# A helical minibinder for a Paenibacillus UPF0102 protein

How can a binder grip a surface with so few large side chains to hold? The site on the Paenibacillus UPF0102 protein DFQ01_103282 is an alanine-rich helix beside a loop and strand, offering low nonpolar patches, backbone hydrogen-bonding groups and charged edges. All structures and binding outcomes here are computed predictions, and none comes from an assay.

Target sequence: MIRPKRSRIETGRLGEEAAAAYLATAGYRILSRNWRCKAGEMDIAAEHNGTLVIVEVRTRTLGSSSAFGMAVESIDARKAYKVRLVAEAYIQSNKLYNMPVRCDAITVTLAQDGTAADITQLQGVF

Starting binder: MKTMKEVAKDMYEQGLIMEIAKEYYVENARPENAYLFLSVILIVLKKQGYKNADEIVEALKEALQ

The 65-residue binder initially engages through its third helix. Its Leu36, Phe37, Val40 and Val44 line the target helix, while Ser39, Ile43 and Lys47 follow the target's loop and strand. Each variant is built on, and compared with, the best design so far, called the template.

## Y35E and V40A

Binder Tyr35 only grazes target Thr115, whereas Val40 sits centrally against target Ala18, Ala21, Tyr22 and Ile119. The pair is predicted to be strongly advantageous and becomes the template.

Glu35 remains peripheral and Ala40 touches target Ala18, while binder Ile41 and Val44 gain target Thr25 and Ala26, respectively. A smaller central residue may let the helices settle together, although neither replacement is tested alone.

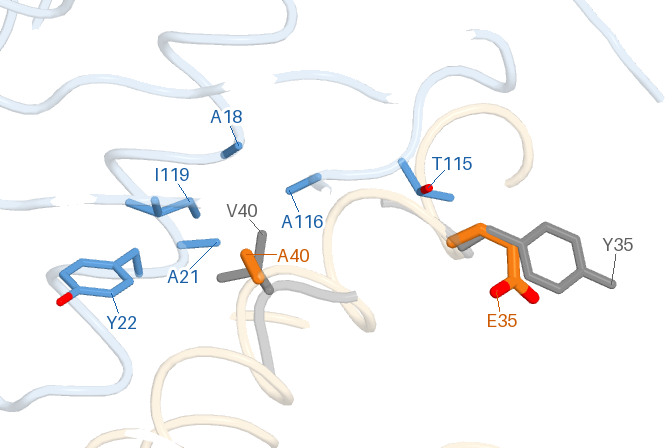
V40A and Y35E near target Ala18, Ala21, Tyr22, Thr115 and Ile119, with old side chains gray, new ones orange and target residues blue. Throughout, dashed lines are the polar contacts of just the one model drawn; the text counts only contacts that most of the models share.

## Y25F and I41V

Binder Tyr25, in the second helix, has no consistent target contact, and Ile41 rests on target Thr25. Prediction finds the replacements advantageous, and both are carried forward.

Phe25 still lacks a steady partner and Val41 keeps target Thr25. The contacts do not explain the gain from shedding a hydroxyl and a carbon.

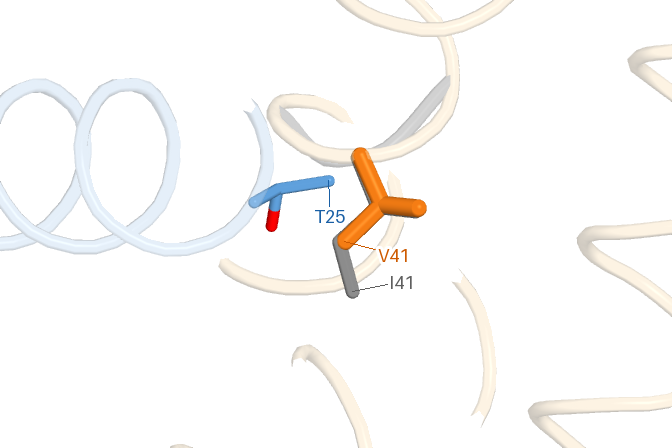
I41V beside target Thr25.

## Y24V and L36V

Binder Tyr24 covers target Ala20, Ala21 and Ala24, while Leu36 bridges target Leu14 and Ala18 to Thr115 and Ala116. This variant is predicted to be severely damaging.

Val24 retains only target Ala24, and Val36 loses the target loop. Both probably reach too little surface, despite a new hydrogen bond from binder Asn33 to target Arg13.

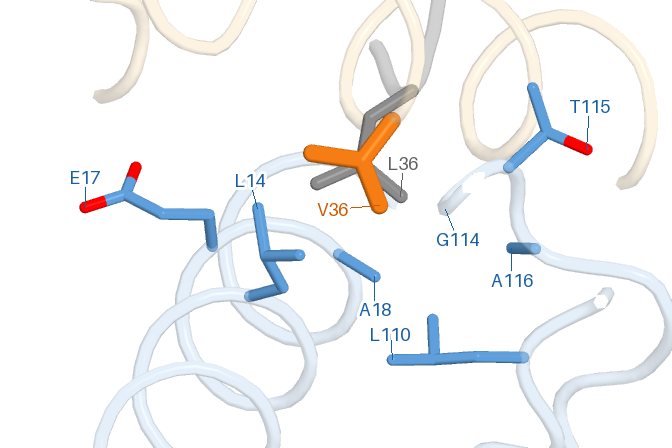
L36V with target Leu14, Ala18, Thr115 and Ala116.

## I20K

Ile20, in the binder's second helix, lies at the fringe of target Ala24 and Thr25. Lysine is predicted to be advantageous and joins the template.

Lys20 lies against target Arg29, while binder Tyr24 gains target Ile30 and Phe25 gains target Ala21. Lysine and arginine cannot form a salt bridge, so the benefit may come from a long, flexible side chain that suits this exposed edge and lets the helix reseat.

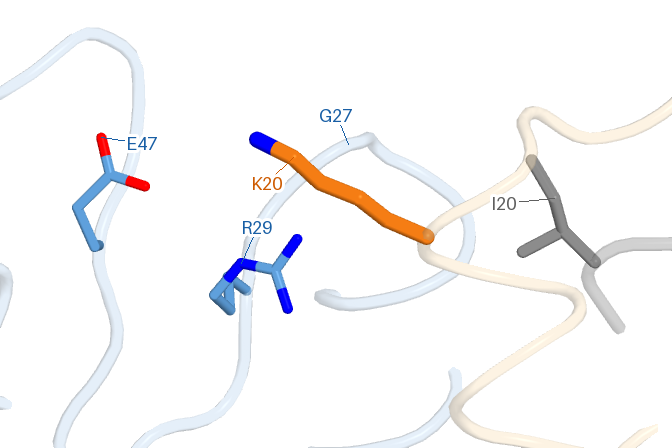
I20K near target Gly27, Arg29 and Glu47, with the old binder superposed on the new pose.

## Y24I and V44I

Binder Tyr24 now spans target Ala20, Ala24 and Ile30, and Val44 meets target Tyr22 and Thr25. The predicted effect is strongly damaging, so the template stands.

Ile24 touches target Ala24 and Thr25, and Ile44 adds target Ala26. Binder Lys20 and Phe25 lose their partners, suggesting that the second helix sits less well without tyrosine's reach.

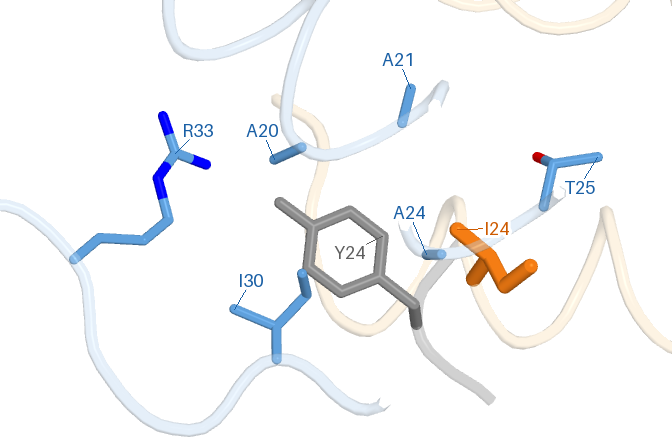
Y24I with target Ala20, Ala24, Thr25 and Ile30.

## L36F and I43L

Binder Leu36 contacts target Leu14, Glu17, Ala18 and Thr115, while Ile43 contacts target Tyr22, Ala116, Asp118 and Ile119. Together the replacements are predicted to be highly damaging.

Phe36 trades target Glu17 and Thr115 for Leu110 and Gly114, and Leu43 loses target Tyr22. A rigid ring may fit poorly between the target's helix and loop.

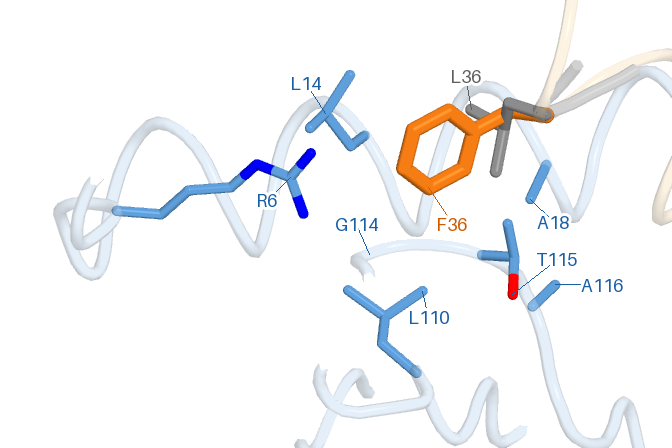
L36F among target Leu14, Ala18, Leu110, Gly114 and Thr115.

## E35L and K47R

Binder Glu35 skims target Thr115, and Lys47 hydrogen-bonds to target Tyr22 and the Ile119 backbone. The changes are predicted to be tolerated, without gain, and are not kept.

Leu35 stays marginal. Arg47 preserves the hydrogen bonds and adds a salt bridge to target Asp118, which may contribute little because water competes for exposed charges.

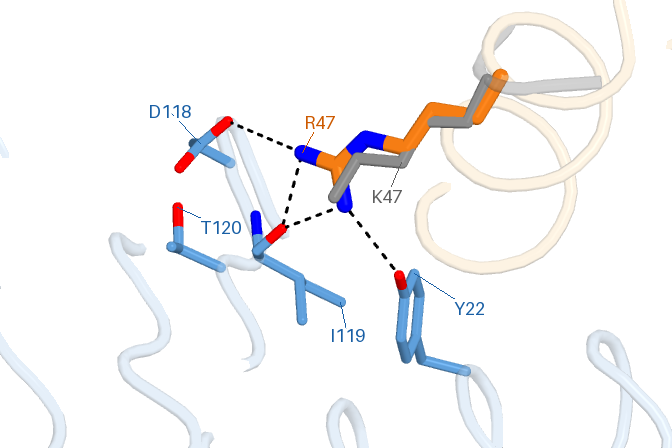
K47R with target Tyr22, Asp118 and Ile119.

## Q14L and N33Y

Gln14, in the binder's first helix, has no regular target partner, and Asn33 brushes target Glu17. This combination is predicted to be damaging.

Leu14 of the binder remains off the interface, while Tyr33 meets target Leu14 and Glu17. The binder's second helix loses target Arg29 and Ile30, which may outweigh the added contact.

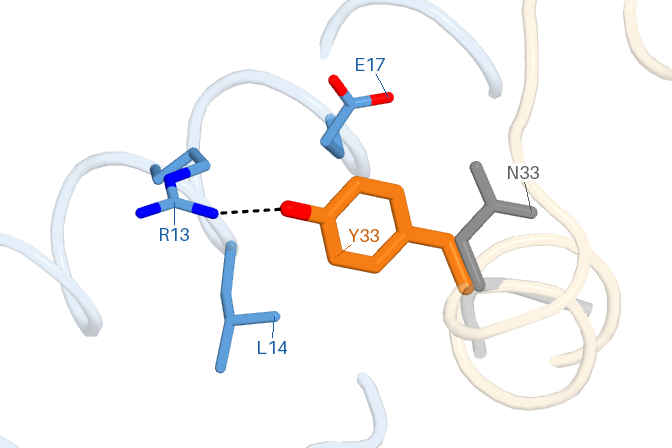
N33Y near target Arg13, Leu14 and Glu17.

## A21G

Binder Ala21 makes slight contact with target Ala24 and Thr25. Glycine is predicted to be tolerated, leaving the template unchanged.

Gly21 just reaches target Ala24, while binder Ile17 gains target Thr25 and Lys20 gains target Gly27 and Tyr28. The methyl group appears dispensable, or these contacts offset its loss.

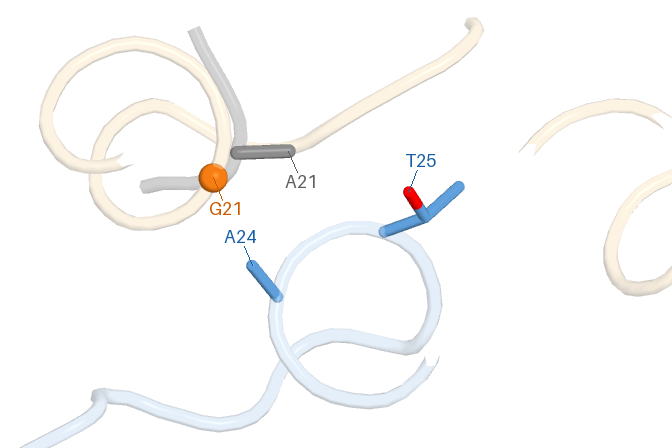
A21G opposite target Ala24 and Thr25.

## K20L and A21P

Binder Lys20 leans on target Arg29, and Ala21 lies at the edge of target Ala24 and Thr25. Heavy damage is predicted for this pair.

The binder shifts, leaving Leu20 without a steady partner and Pro21 scarcely touching target Thr25. Binder Glu32 also approaches the like-charged target Glu17. Proline lacks a backbone NH and may distort the helix, though losing lysine could contribute.

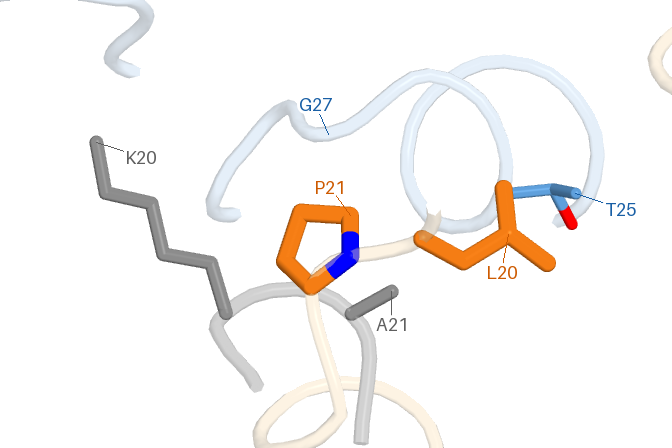
K20L and A21P near target Thr25 and Gly27, with the old binder overlaid on the new pose.

## A21Y

The same binder alanine, lightly touching target Ala24 and Thr25, becomes tyrosine. On its own, this replacement is predicted to be very damaging.

Tyr21 reaches target Thr25 and Gly27, but binder Lys20, Tyr24 and Phe25 lose target Arg29, Ala20 and Ala21, respectively. Since glycine is accepted, the ring probably acts as a wedge where space is scarce.

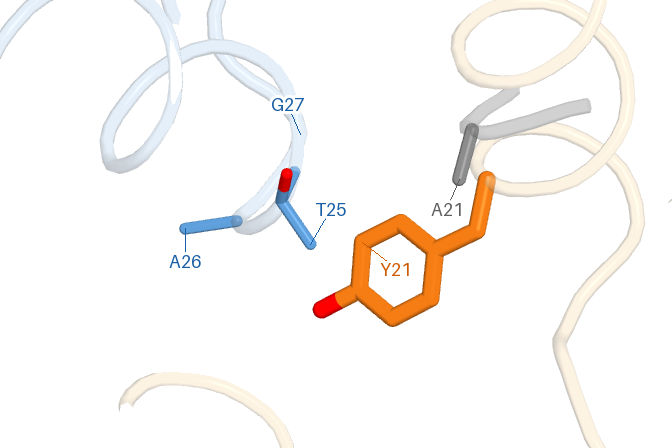
A21Y by target Thr25, Ala26 and Gly27, with the old binder aligned to the new pose.

## N33H and A40L

Binder Asn33 is marginal to target Glu17, and Ala40 now nestles against target Ala21 and Tyr22. The variant is predicted to be strongly damaging.

His33 meets target Glu17, and Leu40 turns to target Ala18, Ala116 and Ile119. Binder Ile43 loses target Tyr22 and Ile119, consistent with leucine crowding the center, although histidine's share is unknown.

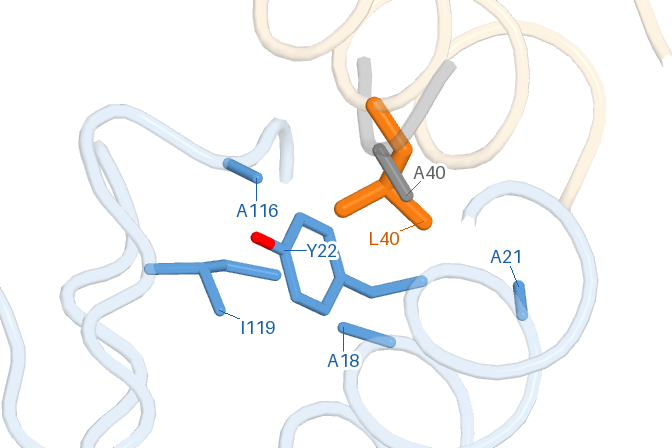
A40L among target Ala18, Ala21, Tyr22, Ala116 and Ile119.

## S39L and I43V

Binder Ser39 adjoins target Thr115 and hydrogen-bonds to the Ala116 backbone. Binder Ile43 links target Tyr22 with Ala116, Asp118 and Ile119. Replacing both is predicted to be severely damaging.

Leu39 touches target Ala116 and Ile119, but the hydrogen bond is gone, and Val43 keeps only target Tyr22. Losing both a hydroxyl and reach likely loosens the hold on the loop and strand.

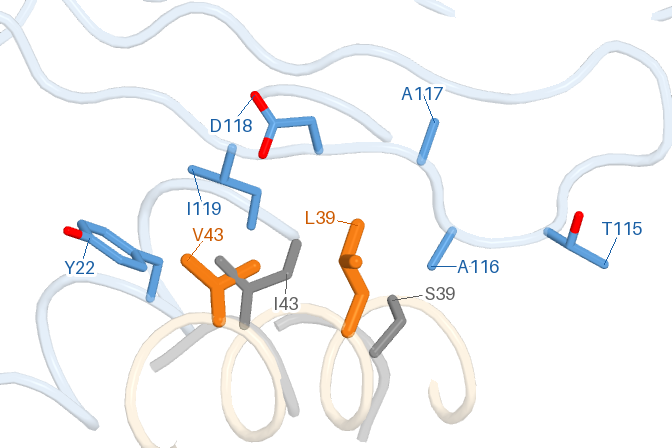
I43V and S39L with target Tyr22, Thr115, Ala116, Asp118 and Ile119.

## A21L and Y24E

Binder Ala21 borders target Ala24 and Thr25, while Tyr24 covers target Ala20, Ala24 and Ile30. The prediction is strongly damaging.

Leu21 presses on target Thr25, Glu24 keeps only target Ala24, and binder Lys20 and Phe25 disengage. Bulk in a tight spot and a carboxylate over a nonpolar patch are both plausible causes.

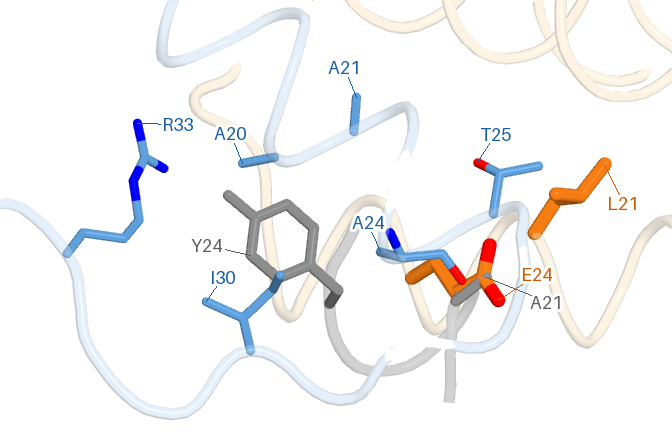
Y24E and A21L near target Ala20, Ala24, Thr25 and Ile30.

## L36H and F37L

Binder Leu36 sits among target Leu14, Glu17, Ala18 and Thr115, and Phe37 covers target Ala21. These replacements are predicted to be highly damaging.

His36 hydrogen-bonds to the backbones of target Leu14 and Gly114, while Leu37 moves to target Glu17. The new bonds apparently cannot repay the lost nonpolar fit on the target's alanines.

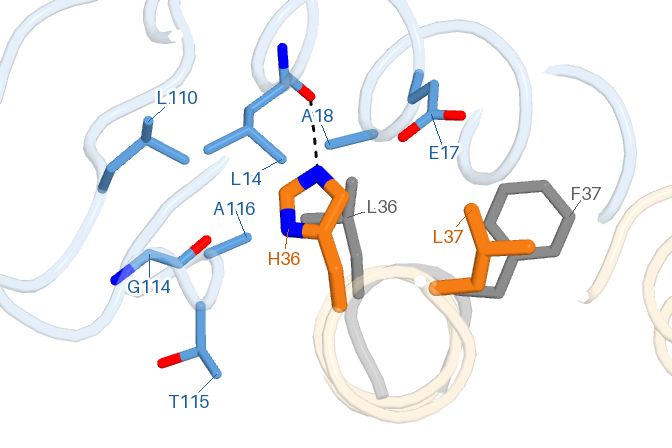
L36H and F37L with target Leu14, Glu17, Ala18 and Gly114.

## I43L

Binder Ile43, against target Tyr22, Ala116, Asp118 and Ile119, is now replaced alone. Leucine is predicted to be tolerated, with no clear change, and is not adopted.

Leu43 keeps those partners and adds target Ala117, although binder Lys47 loses its bond to the target Ile119 backbone. This points to L36F, or its combination with I43L, as the source of that pair's earlier damage.

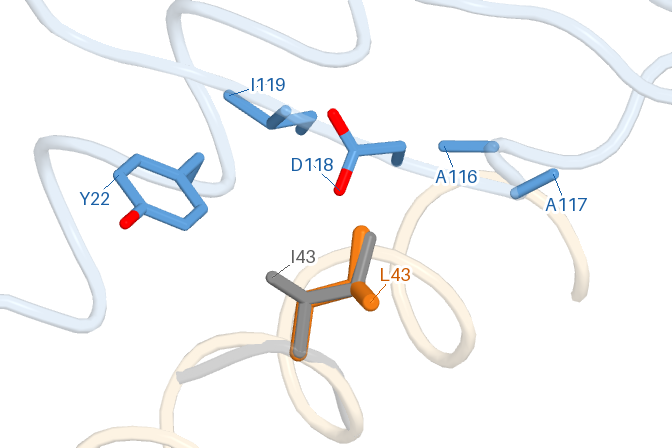
I43L with target Tyr22, Ala116, Ala117, Asp118 and Ile119.

## Y24F and V44A

Binder Tyr24 lies across target Ala20, Ala24 and Ile30, and Val44 abuts target Tyr22 and Thr25. Trimming both is predicted to be very damaging.

Phe24 exchanges target Ile30 for Ala21, and binder Lys20 and Phe25 lose their contacts. Ala44 keeps its partners with less bulk. Either tyrosine's extra reach or valine's volume may be what is missed.

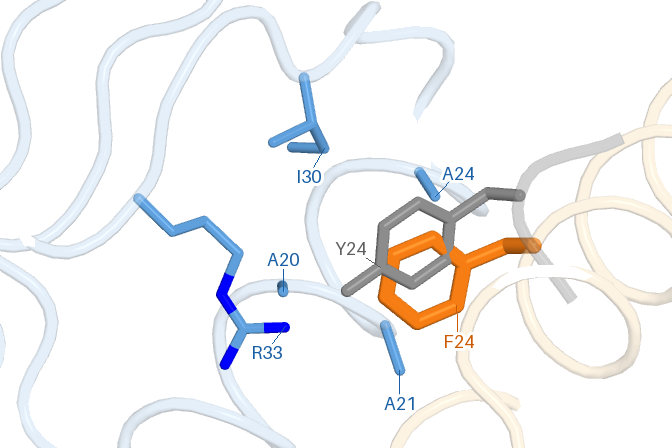
Y24F near target Ala20, Ala21, Ala24 and Ile30.

## The best design and what the target favors

The best design carries I20K, Y25F, Y35E, V40A and I41V. It is predicted to bind far better than the starting design, with a confidently modelled interface.

Final binder: MKTMKEVAKDMYEQGLIMEKAKEYFVENARPENAELFLSAVLIVLKKQGYKNADEIVEALKEALQ

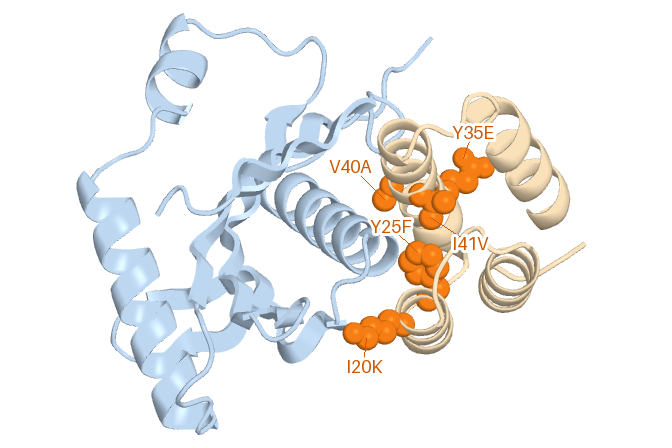
The final complex, with the target pale blue, the binder pale orange and side chains that differ from the start as orange spheres.

The predictions favor a closely fitted third helix. Small Ala40 faces target Ala21 and Tyr22, flanked by the binder's aliphatic Leu36, aromatic Phe37 and compact Val44. Along the target's loop and strand, the binder does well with Ser39 as a backbone hydrogen-bond partner, isoleucine or leucine at 43, and lysine or arginine at 47.

On the second helix, the predictions favor Lys20 beside target Arg29, alanine or glycine at 21, Tyr24 reaching target Ile30, and Phe25 over target Ala21. Binder Arg30, never varied, forms a salt bridge with target Glu17 despite lying near Arg13.

The predictions argue against bulk at binder positions 21 and 40, proline within the second helix, rings or valine at 36, and giving up Tyr24 or the Ser39 hydroxyl. Most of these cautions rest on paired replacements, so individual blame is uncertain. Throughout, a new contact offers little predicted benefit when it unseats neighboring residues.